Side-chain replacements in a nanobody against YbeY

The starting design was a 124-residue nanobody placed against the rRNA maturation RNase YbeY from Candidatus Woesebacteria.

Target sequence: MNKIFVTNESNYPFNSSELKKRLKTFLLKKDLHNSAVEIALVDESEMKRLGKTYLKEKDASVHNVLSFPTAEARKKFVPPPDGVRRLGEIVICYPKALEEAEGEGKDIEDKIYELAEHGTLHLLGKHHG

Starting nanobody: QVQLQESGGGLVQAGGSLRLSCAASEHISGVRYVGWFRQAPGKEREFVAAITWSEGYAYYADSVKGRFTISRDNAKRTQYLQMSSLKPEDTAVYYCAAGRYLVSALLGLDIDYWGQGTQVTVSS

In silico complex, binder last:
């Protein structure tokens, strides 16, 4: 069974159950049946910090989404022998996503799903150009 | 503010076993993983093991897989590292760690909380 974990520490107004449902459907379309994805909703300050740390940005901008594939750290560990494909971590800047959703005429749930789908493709080694 | 306290280090003969414990002084909001790193004299700190706090997914460095077992007790806010078949190259200061981003931790970056360390010495 695919599992989606959503962390919303700042308690942003958001329906995480719908996000999980949509993303699980997406994973099934990609023929993934036993995967795990972690998603965090964060503020602008945390997103700048992550950009500096993970991407080594000198003047970190506020990204709307960053993704961290588990595969990038695979040389550091041996995974559990449980058959679960742990794709990685997706971090979404909620204030930035809200700003973009308003400018695009979308609700926040659709925008967050769009960013999560994009992040998931990155975790799978695919890119949208 | 949050303190991580290790215990259980010591001197042990090669082939022996030790159990390290790490307790948090209070609940850490947003913690996704707990784990262990070690540092031998003159060497860089290296990843040993981690476990995701809620789900219990365990990750091990290749050098310890099959010999070490990480576990946690959420009710006691405590994690444990059971070390078996110890070798002299396992000699190091072992540091408890906790944080929010597992991939960062696996790369040795951005560790949010550290213990003070406990010495493990494996004699031949």
């Amino acid at each position: 069974m695919n599992k989606i974990f959503v962390t919303n520490e700042s308690n942003y107004p958001f329906n995480s159950s719908e996000l999980k449902k949509r993303l699980k459907t997406f994973l099934l379309k990609k023929d993934l049946h036993n995967s795990a994805v972690e998603i965090a909703l964060v503020d602008e300050s945390e997103m700048k910090r992550l950009g500096k740390t993970y991407l080594k940005e000198k003047d970190a901008s506020v990204h709307n989404v960053l993704s961290f594939p588990t595969a990038e750290a695979r040389k550091k560990f041996v995974p559990p022998p449980d058959g679960v494909r742990r794709l990685g971590e997706i971090v979404i800047c909620y204030p930035k996503a809200l700003e973009e959703a308003e400018g695009e005429g979308k609700d926040i749930e659709d925008k967050i799903y769009e960013l999560a789908e994009h992040g998931t493709l990155h975790l799978l080694g695919k890119h949208h150009g | 503010q949050v303190q991580l306290q290790e215990s259980g280090g010591g001197l042990v003969q090669a082939g022996g076993s030790l159990r390290l414990s790490c307790a948090a002084s209070e609940h850490i909001s947003g913690v996704r993983y707990v784990g262990w790193f070690r540092q031998a004299p003159g060497k860089e700190r290296e990843f040993v093991a981690a476990i995701t706090w809620s789900e219990g997914y365990a990750y091990y460095a290749d050098s310890v897989k099959g010999r070490f077992t990480i576990s946690r007790d959420n009710a006691k806010r405590t994690q444990y590292l059971q070390m078996s078949s110890l070798k002299p190259e396992d000699t190091a200061v072992y540091y408890c760690a906790a944080g929010r981003y597992l991939v960062s931790a696996l790369l040795g970056l951005d560790i949010d909380y550290w213990g003070q360390g406990t010495q493990v010495t494996v004699s031949s």

Residues are numbered sequentially along each chain, not by an antibody scheme. The nanobody's CDR3 loop lay across the target's helical residues Glu46, Arg49 and Leu50 and hydrogen-bonded through its backbone to target strand residue Glu89. CDR1 reached the target's Glu9 and Glu38, CDR2 met Phe5 and Arg86, and the framework leaned on a target loop at Phe77 and Val78.

All structures and outcomes described here were computed, not measured. Each candidate was compared with the parent sequence, meaning the best design up to that point.

The first candidate was R32H/L106F. Binder Arg32 had formed a salt bridge with target Glu38, and Leu106 had touched the target's Ala73 and Phe77. All told, the variant was predicted to bind more strongly, and it became the parent sequence. His32 hydrogen-bonded to Glu38, while Phe106 added target Thr70 to the leucine's contacts. The larger ring may have covered that surface better, though this comparison could not separate the two replacements.

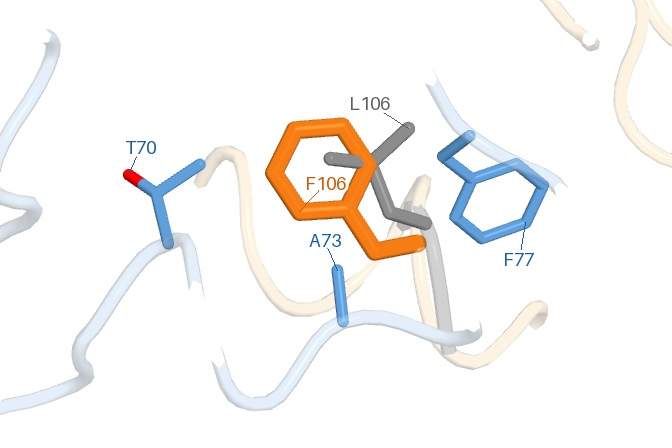
L106F beside target Thr70, Ala73 and Phe77, with the old side chain gray, the new one orange and target residues blue. Dashes in these pictures mark polar contacts in a single prediction; only those that persist from model to model count as bonds in the text.

Next came I28L/Y57F/A58P. Binder Ile28 had no lasting contact, Tyr57 lay against target Phe5 and Ala36, and Ala58 grazed target Pro80 and Arg86. With these replacements, affinity was expected to rise, and all three were carried forward. Leu28 stayed clear of the target, Phe57 added Lys3, Val84 and Arg86, and the Pro58 backbone hydrogen-bonded to Arg86. A ring without a hydroxyl may suit this partly nonpolar patch, and proline may steady CDR2, but neither was tested alone.

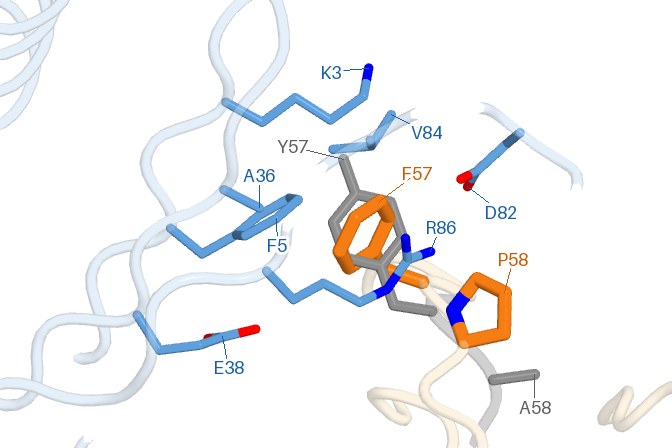
Y57F and A58P with target Lys3, Phe5, Ala36, Val84 and Arg86.

Y101N changed a CDR3 tyrosine that rested against the target's Ala40, Val42, Glu46, Leu50 and Glu89 and hydrogen-bonded to Glu46. Carrying it, the binder was predicted to attach far less firmly. No reliable pose emerged, so new contacts could not be read. Asparagine was probably too short and polar to fill the space between the target's strands and helix.

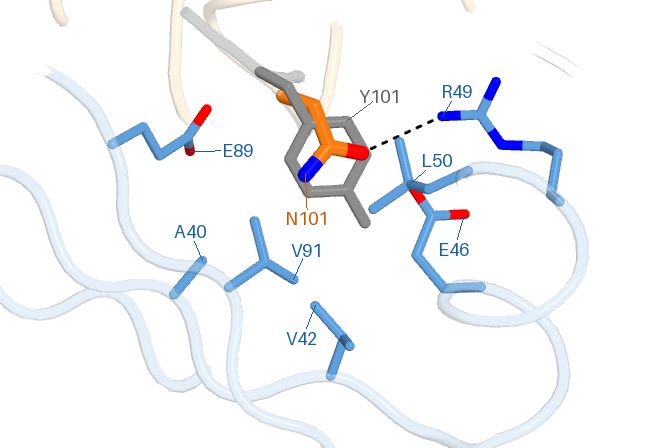
Y101N with target Ala40, Val42, Glu46, Leu50 and Glu89.

In H32D/E55D/L107R, the binder residues replaced were His32, now only brushing target Thr7; Glu55, lying on target Phe5; and Leu107, lying on target Tyr54. The variant's predicted affinity decreased sharply, and its placement was uncertain. An aspartate near the target's acidic Glu9 and Glu38 might have been repelled, but any of the three replacements could have contributed.

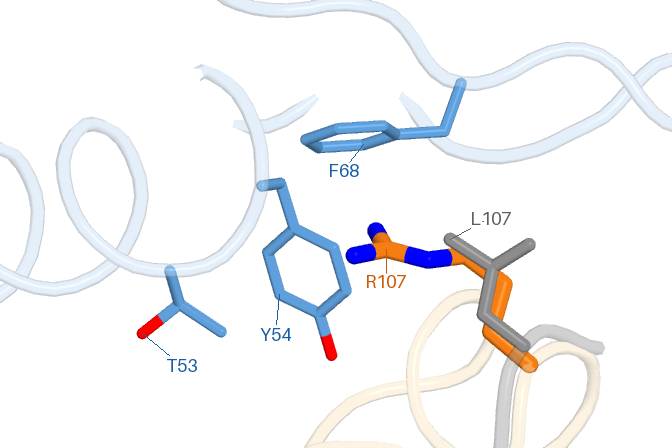
L107R with target Thr53, Tyr54 and Phe68, the variant laid onto the earlier design's pose.

Y101W/F106M altered two CDR3 rings: Tyr101, in its site around target Val42 and Leu50, and Phe106, against target Thr70. Overall, this candidate was modelled as binding more weakly and was set aside. Trp101 kept the hydrogen bond to target Glu46 and touched Val91 but lost Ala40 and Glu89, while Met106 still met Thr70. The bulkier ring may have fitted less well, although the methionine could share responsibility.

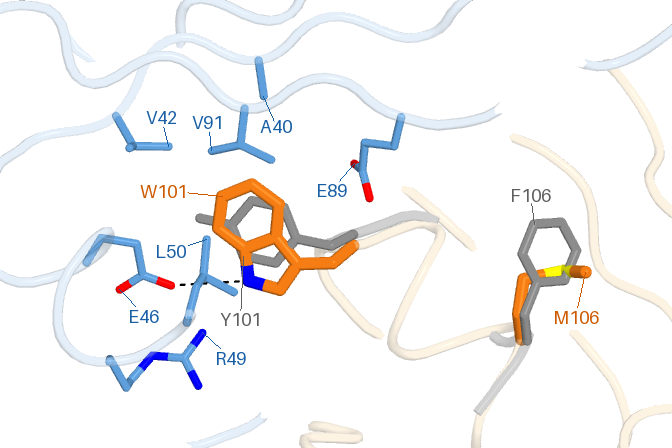
Y101W and F106M, with target Ala40, Val42, Glu46, Leu50, Glu89 and Val91 drawn.

H32R restored the starting residue in CDR1, where histidine made only slight contact with target Thr7. With arginine back, affinity was expected to fall, so histidine stayed. Arg32 settled against Thr7 without recovering its salt bridge to target Glu38. The compact histidine apparently suited this position better, though the contacts did not show why.

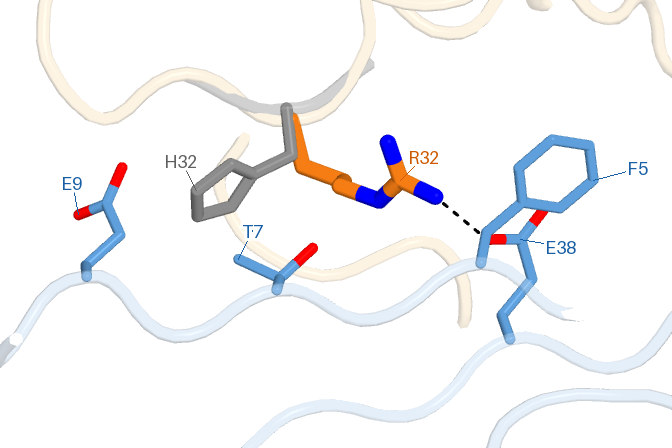
H32R with target Phe5, Thr7, Glu9 and Glu38.

F57I/L109N involved binder Phe57, spread over the target patch around Phe5 and Val84, and Leu109, which touched target Tyr54 and hydrogen-bonded to it through the backbone. Carrying both, the binder was predicted to hold on much less firmly. The pose shifted, leaving Ile57 against target Pro80 and Asn109 scarcely reaching Tyr54, and the bond from binder Pro58 to target Arg86 disappeared. Weakening two separate nonpolar contacts probably let the nanobody slip.

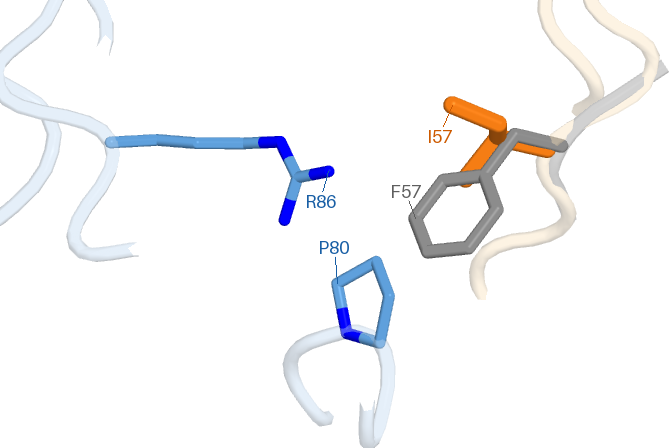
F57I with target Pro80 and Arg86, the old binder laid onto the new pose.

Another candidate was H32R/V103A/S104A. Besides His32 near target Thr7, it changed Val103, which contacted target Tyr54 and Phe68 and made a backbone bond to Glu89, and Ser104, which hydrogen-bonded to Tyr54. Its computed affinity dropped steeply, with no dependable pose. The alanines removed nonpolar bulk and a hydroxyl, plausibly loosening CDR3, but H32R had already been unfavorable alone.

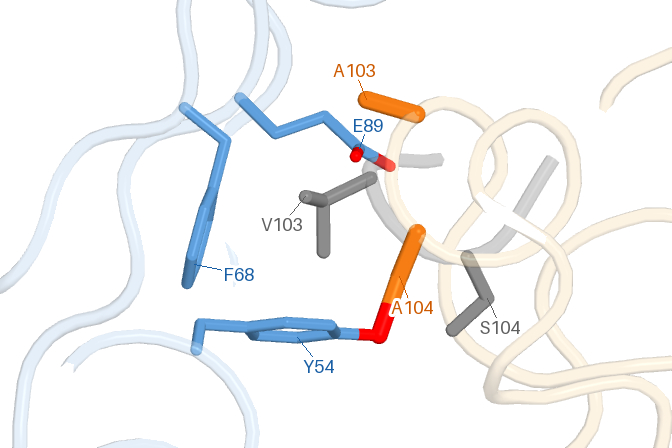
V103A and S104A with target Tyr54, Phe68 and Glu89.

T52S removed a methyl group from a CDR2 threonine that just grazed target Glu38. Taken as a whole, the variant was predicted to bind much more strongly, and it became the parent sequence. Ser52 made no persistent target contact. Elsewhere, binder Lys65 gained target Pro80, and binder Arg100 moved its salt bridge from target Glu46 to Glu9, losing its closeness to the like-charged Arg49. The effect seemed indirect, and the contacts did not clearly explain its size.

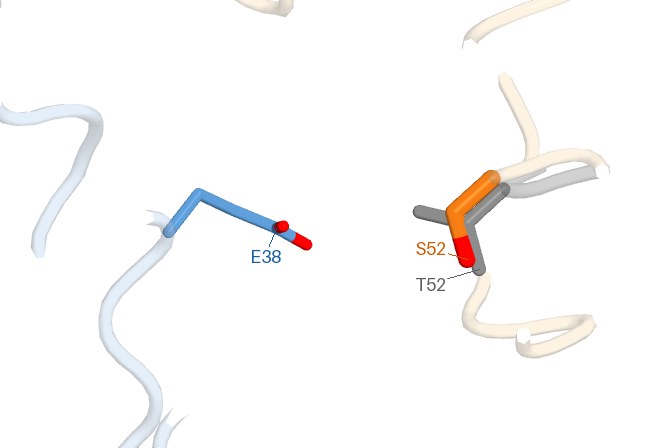
T52S beside target Glu38.

S52R/E55F changed that noncontacting serine along with binder Glu55, which lay on target Phe5. With this pair, affinity was expected to fall a long way. Arg52 nevertheless touched Phe5, hydrogen-bonded to target Thr7 and formed a salt bridge with Glu38, while Phe55 stayed on Phe5. However, framework residues Asp62 and Lys65 lost their hydrogen bonds to the backbone of target Val78. Added bulk in CDR2 may have bought local contacts at the framework's expense.

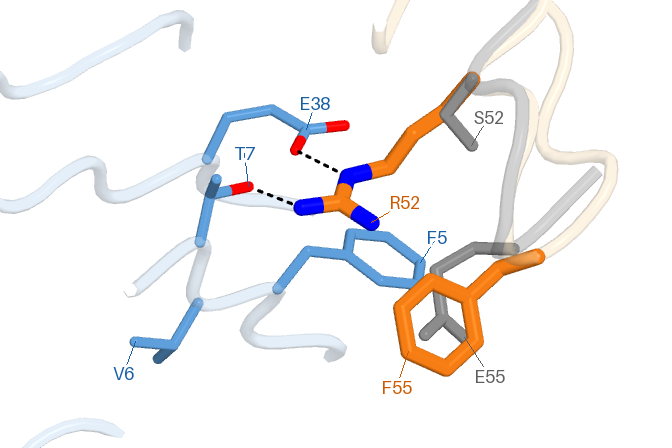
S52R and E55F with target Phe5, Val6, Thr7 and Glu38.

In H32R/D110M, binder His32 had rested on target Thr7, and Asp110 had paired with target Arg49 while touching Tyr54. So altered, the binder was modelled as attaching far less firmly, and it could not be placed with confidence. Methionine cannot form a salt bridge, a likely cost, although the accompanying arginine prevented a clean attribution.

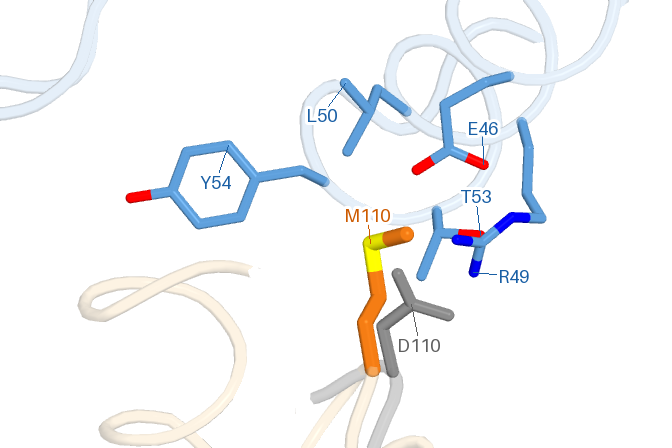
D110M with target Glu46, Arg49, Thr53 and Tyr54.

E55R/V103I/L109G replaced binder Glu55 on target Phe5, Val103 on target Tyr54 and Phe68, and Leu109 on Tyr54. The variant's predicted affinity decreased, and the parent sequence was kept. Arg55 added hydrogen bonds to target Thr7 and the Val6 backbone, and Ile103 preserved the valine's contacts, but Gly109 only skimmed target Thr53 and Tyr54. Losing the leucine's cover over Tyr54 may have outweighed the new bonds.

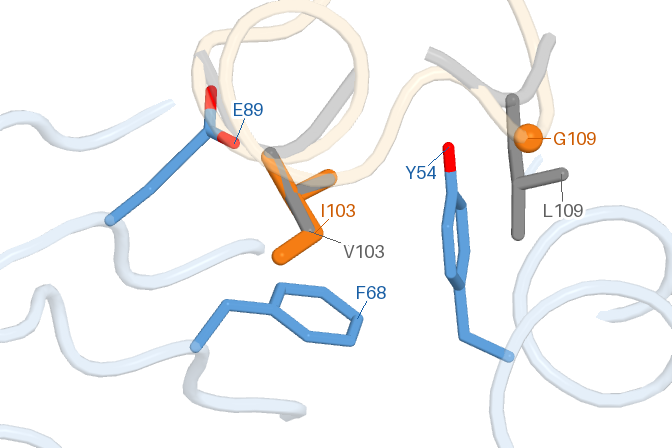
V103I and L109G with target Tyr54, Phe68 and Glu89.

Y33I/Y101S/L109V changed binder Tyr33, which lay against and hydrogen-bonded to target Glu38, together with Tyr101 beside target Leu50 and Leu109 on target Tyr54. Altogether, the candidate was computed to bind far more weakly, without a trustworthy pose. All three side chains became smaller. Losing the ring at 101 could have been enough, given the Y101N result.

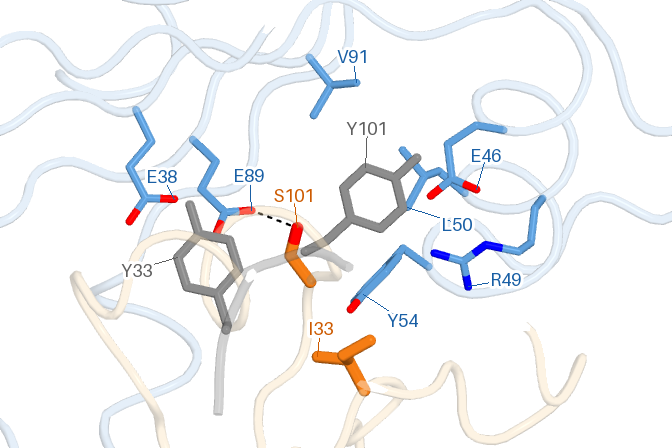
Y101S and Y33I with target Glu38, Glu46, Leu50, Tyr54 and Glu89.

Y33F/L107R again altered the binder's tyrosine on target Glu38, along with the leucine on target Tyr54. With these two, affinity was expected to rise, and the candidate became the parent sequence. Phe33 stayed against Glu38 without the hydrogen bond, Arg107 stayed against Tyr54, and binder His32 gained contact with target Glu9. The hydroxyl seemed dispensable, and arginine's long side chain can lie along an aromatic ring, but the source of the gain was unresolved. L107R, also present in the unfavorable H32D/E55D/L107R, was evidently acceptable in this setting.

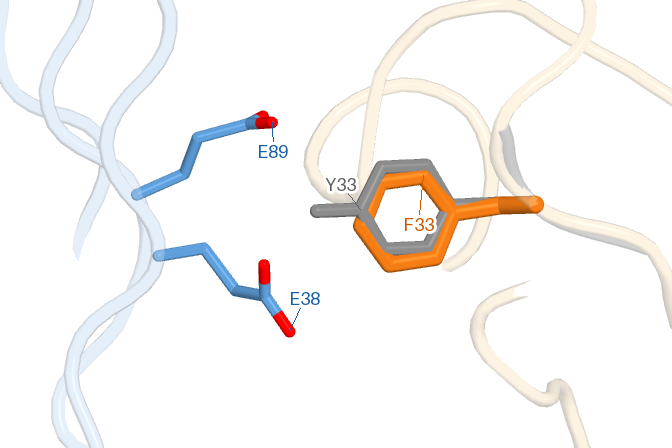
Y33F with target Glu38 and Glu89.

F33E put an acid in place of the binder ring resting on target Glu38. Carrying it, the nanobody was predicted to attach much less firmly, and its pose was left in doubt. The replacement removed a flat contact surface and probably brought a negative charge close to the target's Glu38 and Glu89.

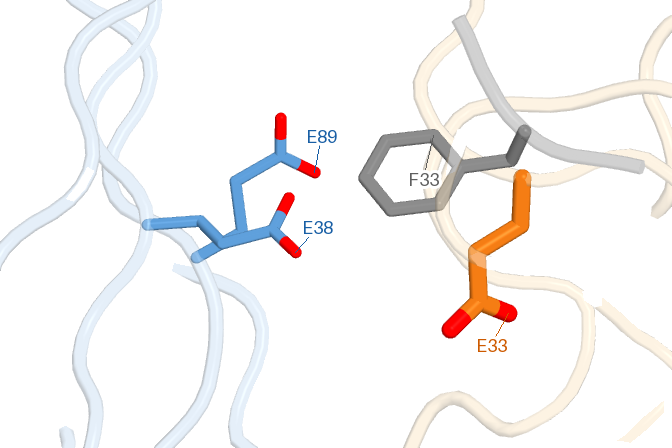
F33E with target Glu38 and Glu89.

F33S exchanged the same ring on target Glu38 for a small, neutral side chain. This variant's modelled affinity decreased greatly. Ser33 made no lasting target contact, and binder Asp62 lost its contact with target Phe77 and its bond to Val78. Since serine adds no charge, the result suggested that the ring itself mattered.

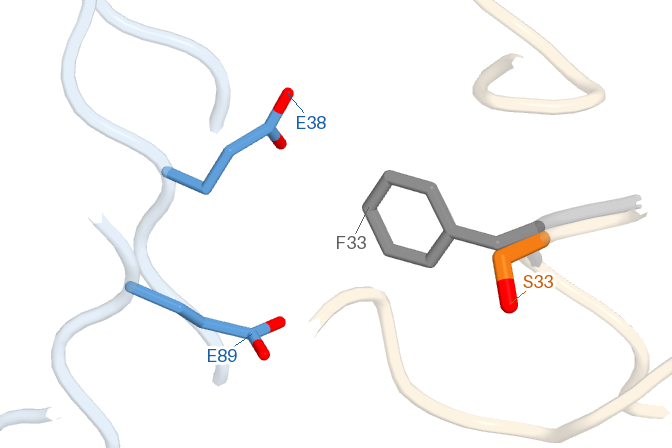
F33S with target Glu38 and Glu89.

P58R replaced the CDR2 proline whose backbone hydrogen-bonded to target Arg86. All told, the variant was predicted to bind far more weakly and was not kept. Arg58 only brushed target Pro80 and Arg86, while binder Phe33 lost target Glu38 and binder Phe57 lost target Lys3. Proline may have held the loop in a useful shape, and a positive charge near Arg86 may have added to the cost.

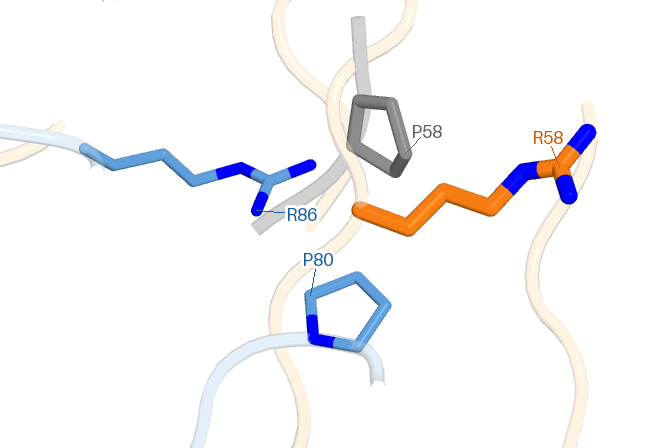
P58R with target Pro80 and Arg86.

The best design overall was therefore the Y33F/L107R candidate, which carried I28L/R32H/Y33F/T52S/Y57F/A58P/L106F/L107R relative to the start. It was predicted to bind far more strongly than the starting nanobody, with a confidently modelled interface.

Final nanobody: QVQLQESGGGLVQAGGSLRLSCAASEHLSGVHFVGWFRQAPGKEREFVAAISWSEGFPYYADSVKGRFTISRDNAKRTQYLQMSSLKPEDTAVYYCAAGRYLVSAFRGLDIDYWGQGTQVTVSS

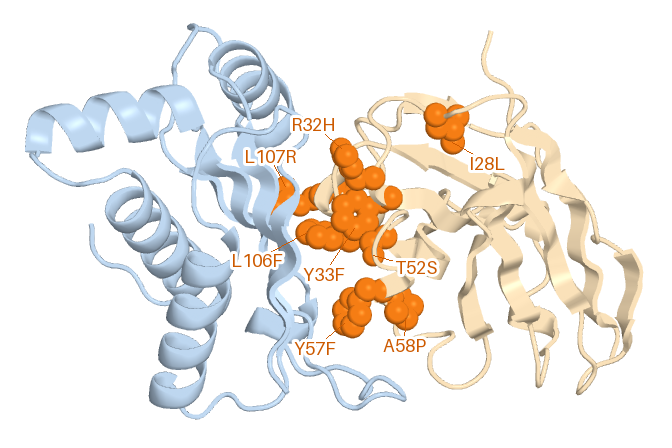
The whole final complex, with the target pale blue, the binder pale orange and side chains that differ from the start as orange spheres.

For this target, the predictions favored an interface centered on CDR3. Binder position 101 did best as tyrosine, lying among target Ala40, Val42, Leu50 and Val91 and bonding to Glu46, while the backbone at 102 and 103 engaged target Glu89. Target Tyr54 was surrounded by the binder's Val103, Ser104, Arg107 and Leu109. Phe106 covered target Phe68 to Thr70, and Asp110 paired with target Arg49. Apart from Tyr101, these preferences came from combined replacements and were less certain.

In the other loops, the predictions favored histidine at 32, an aromatic ring at 33 against target Glu38, a small serine at 52, and phenylalanine at 57 followed by proline beside target Arg86. Framework residues Asp62 and Lys65 held the target loop at Val78. The changes to avoid were acids near target Glu38, smaller residues in place of the contacting rings or Leu109, and arginine at 32 or 58. Extra hydrogen bonds and salt bridges brought no predicted gain in candidates that gave up framework or nonpolar contacts.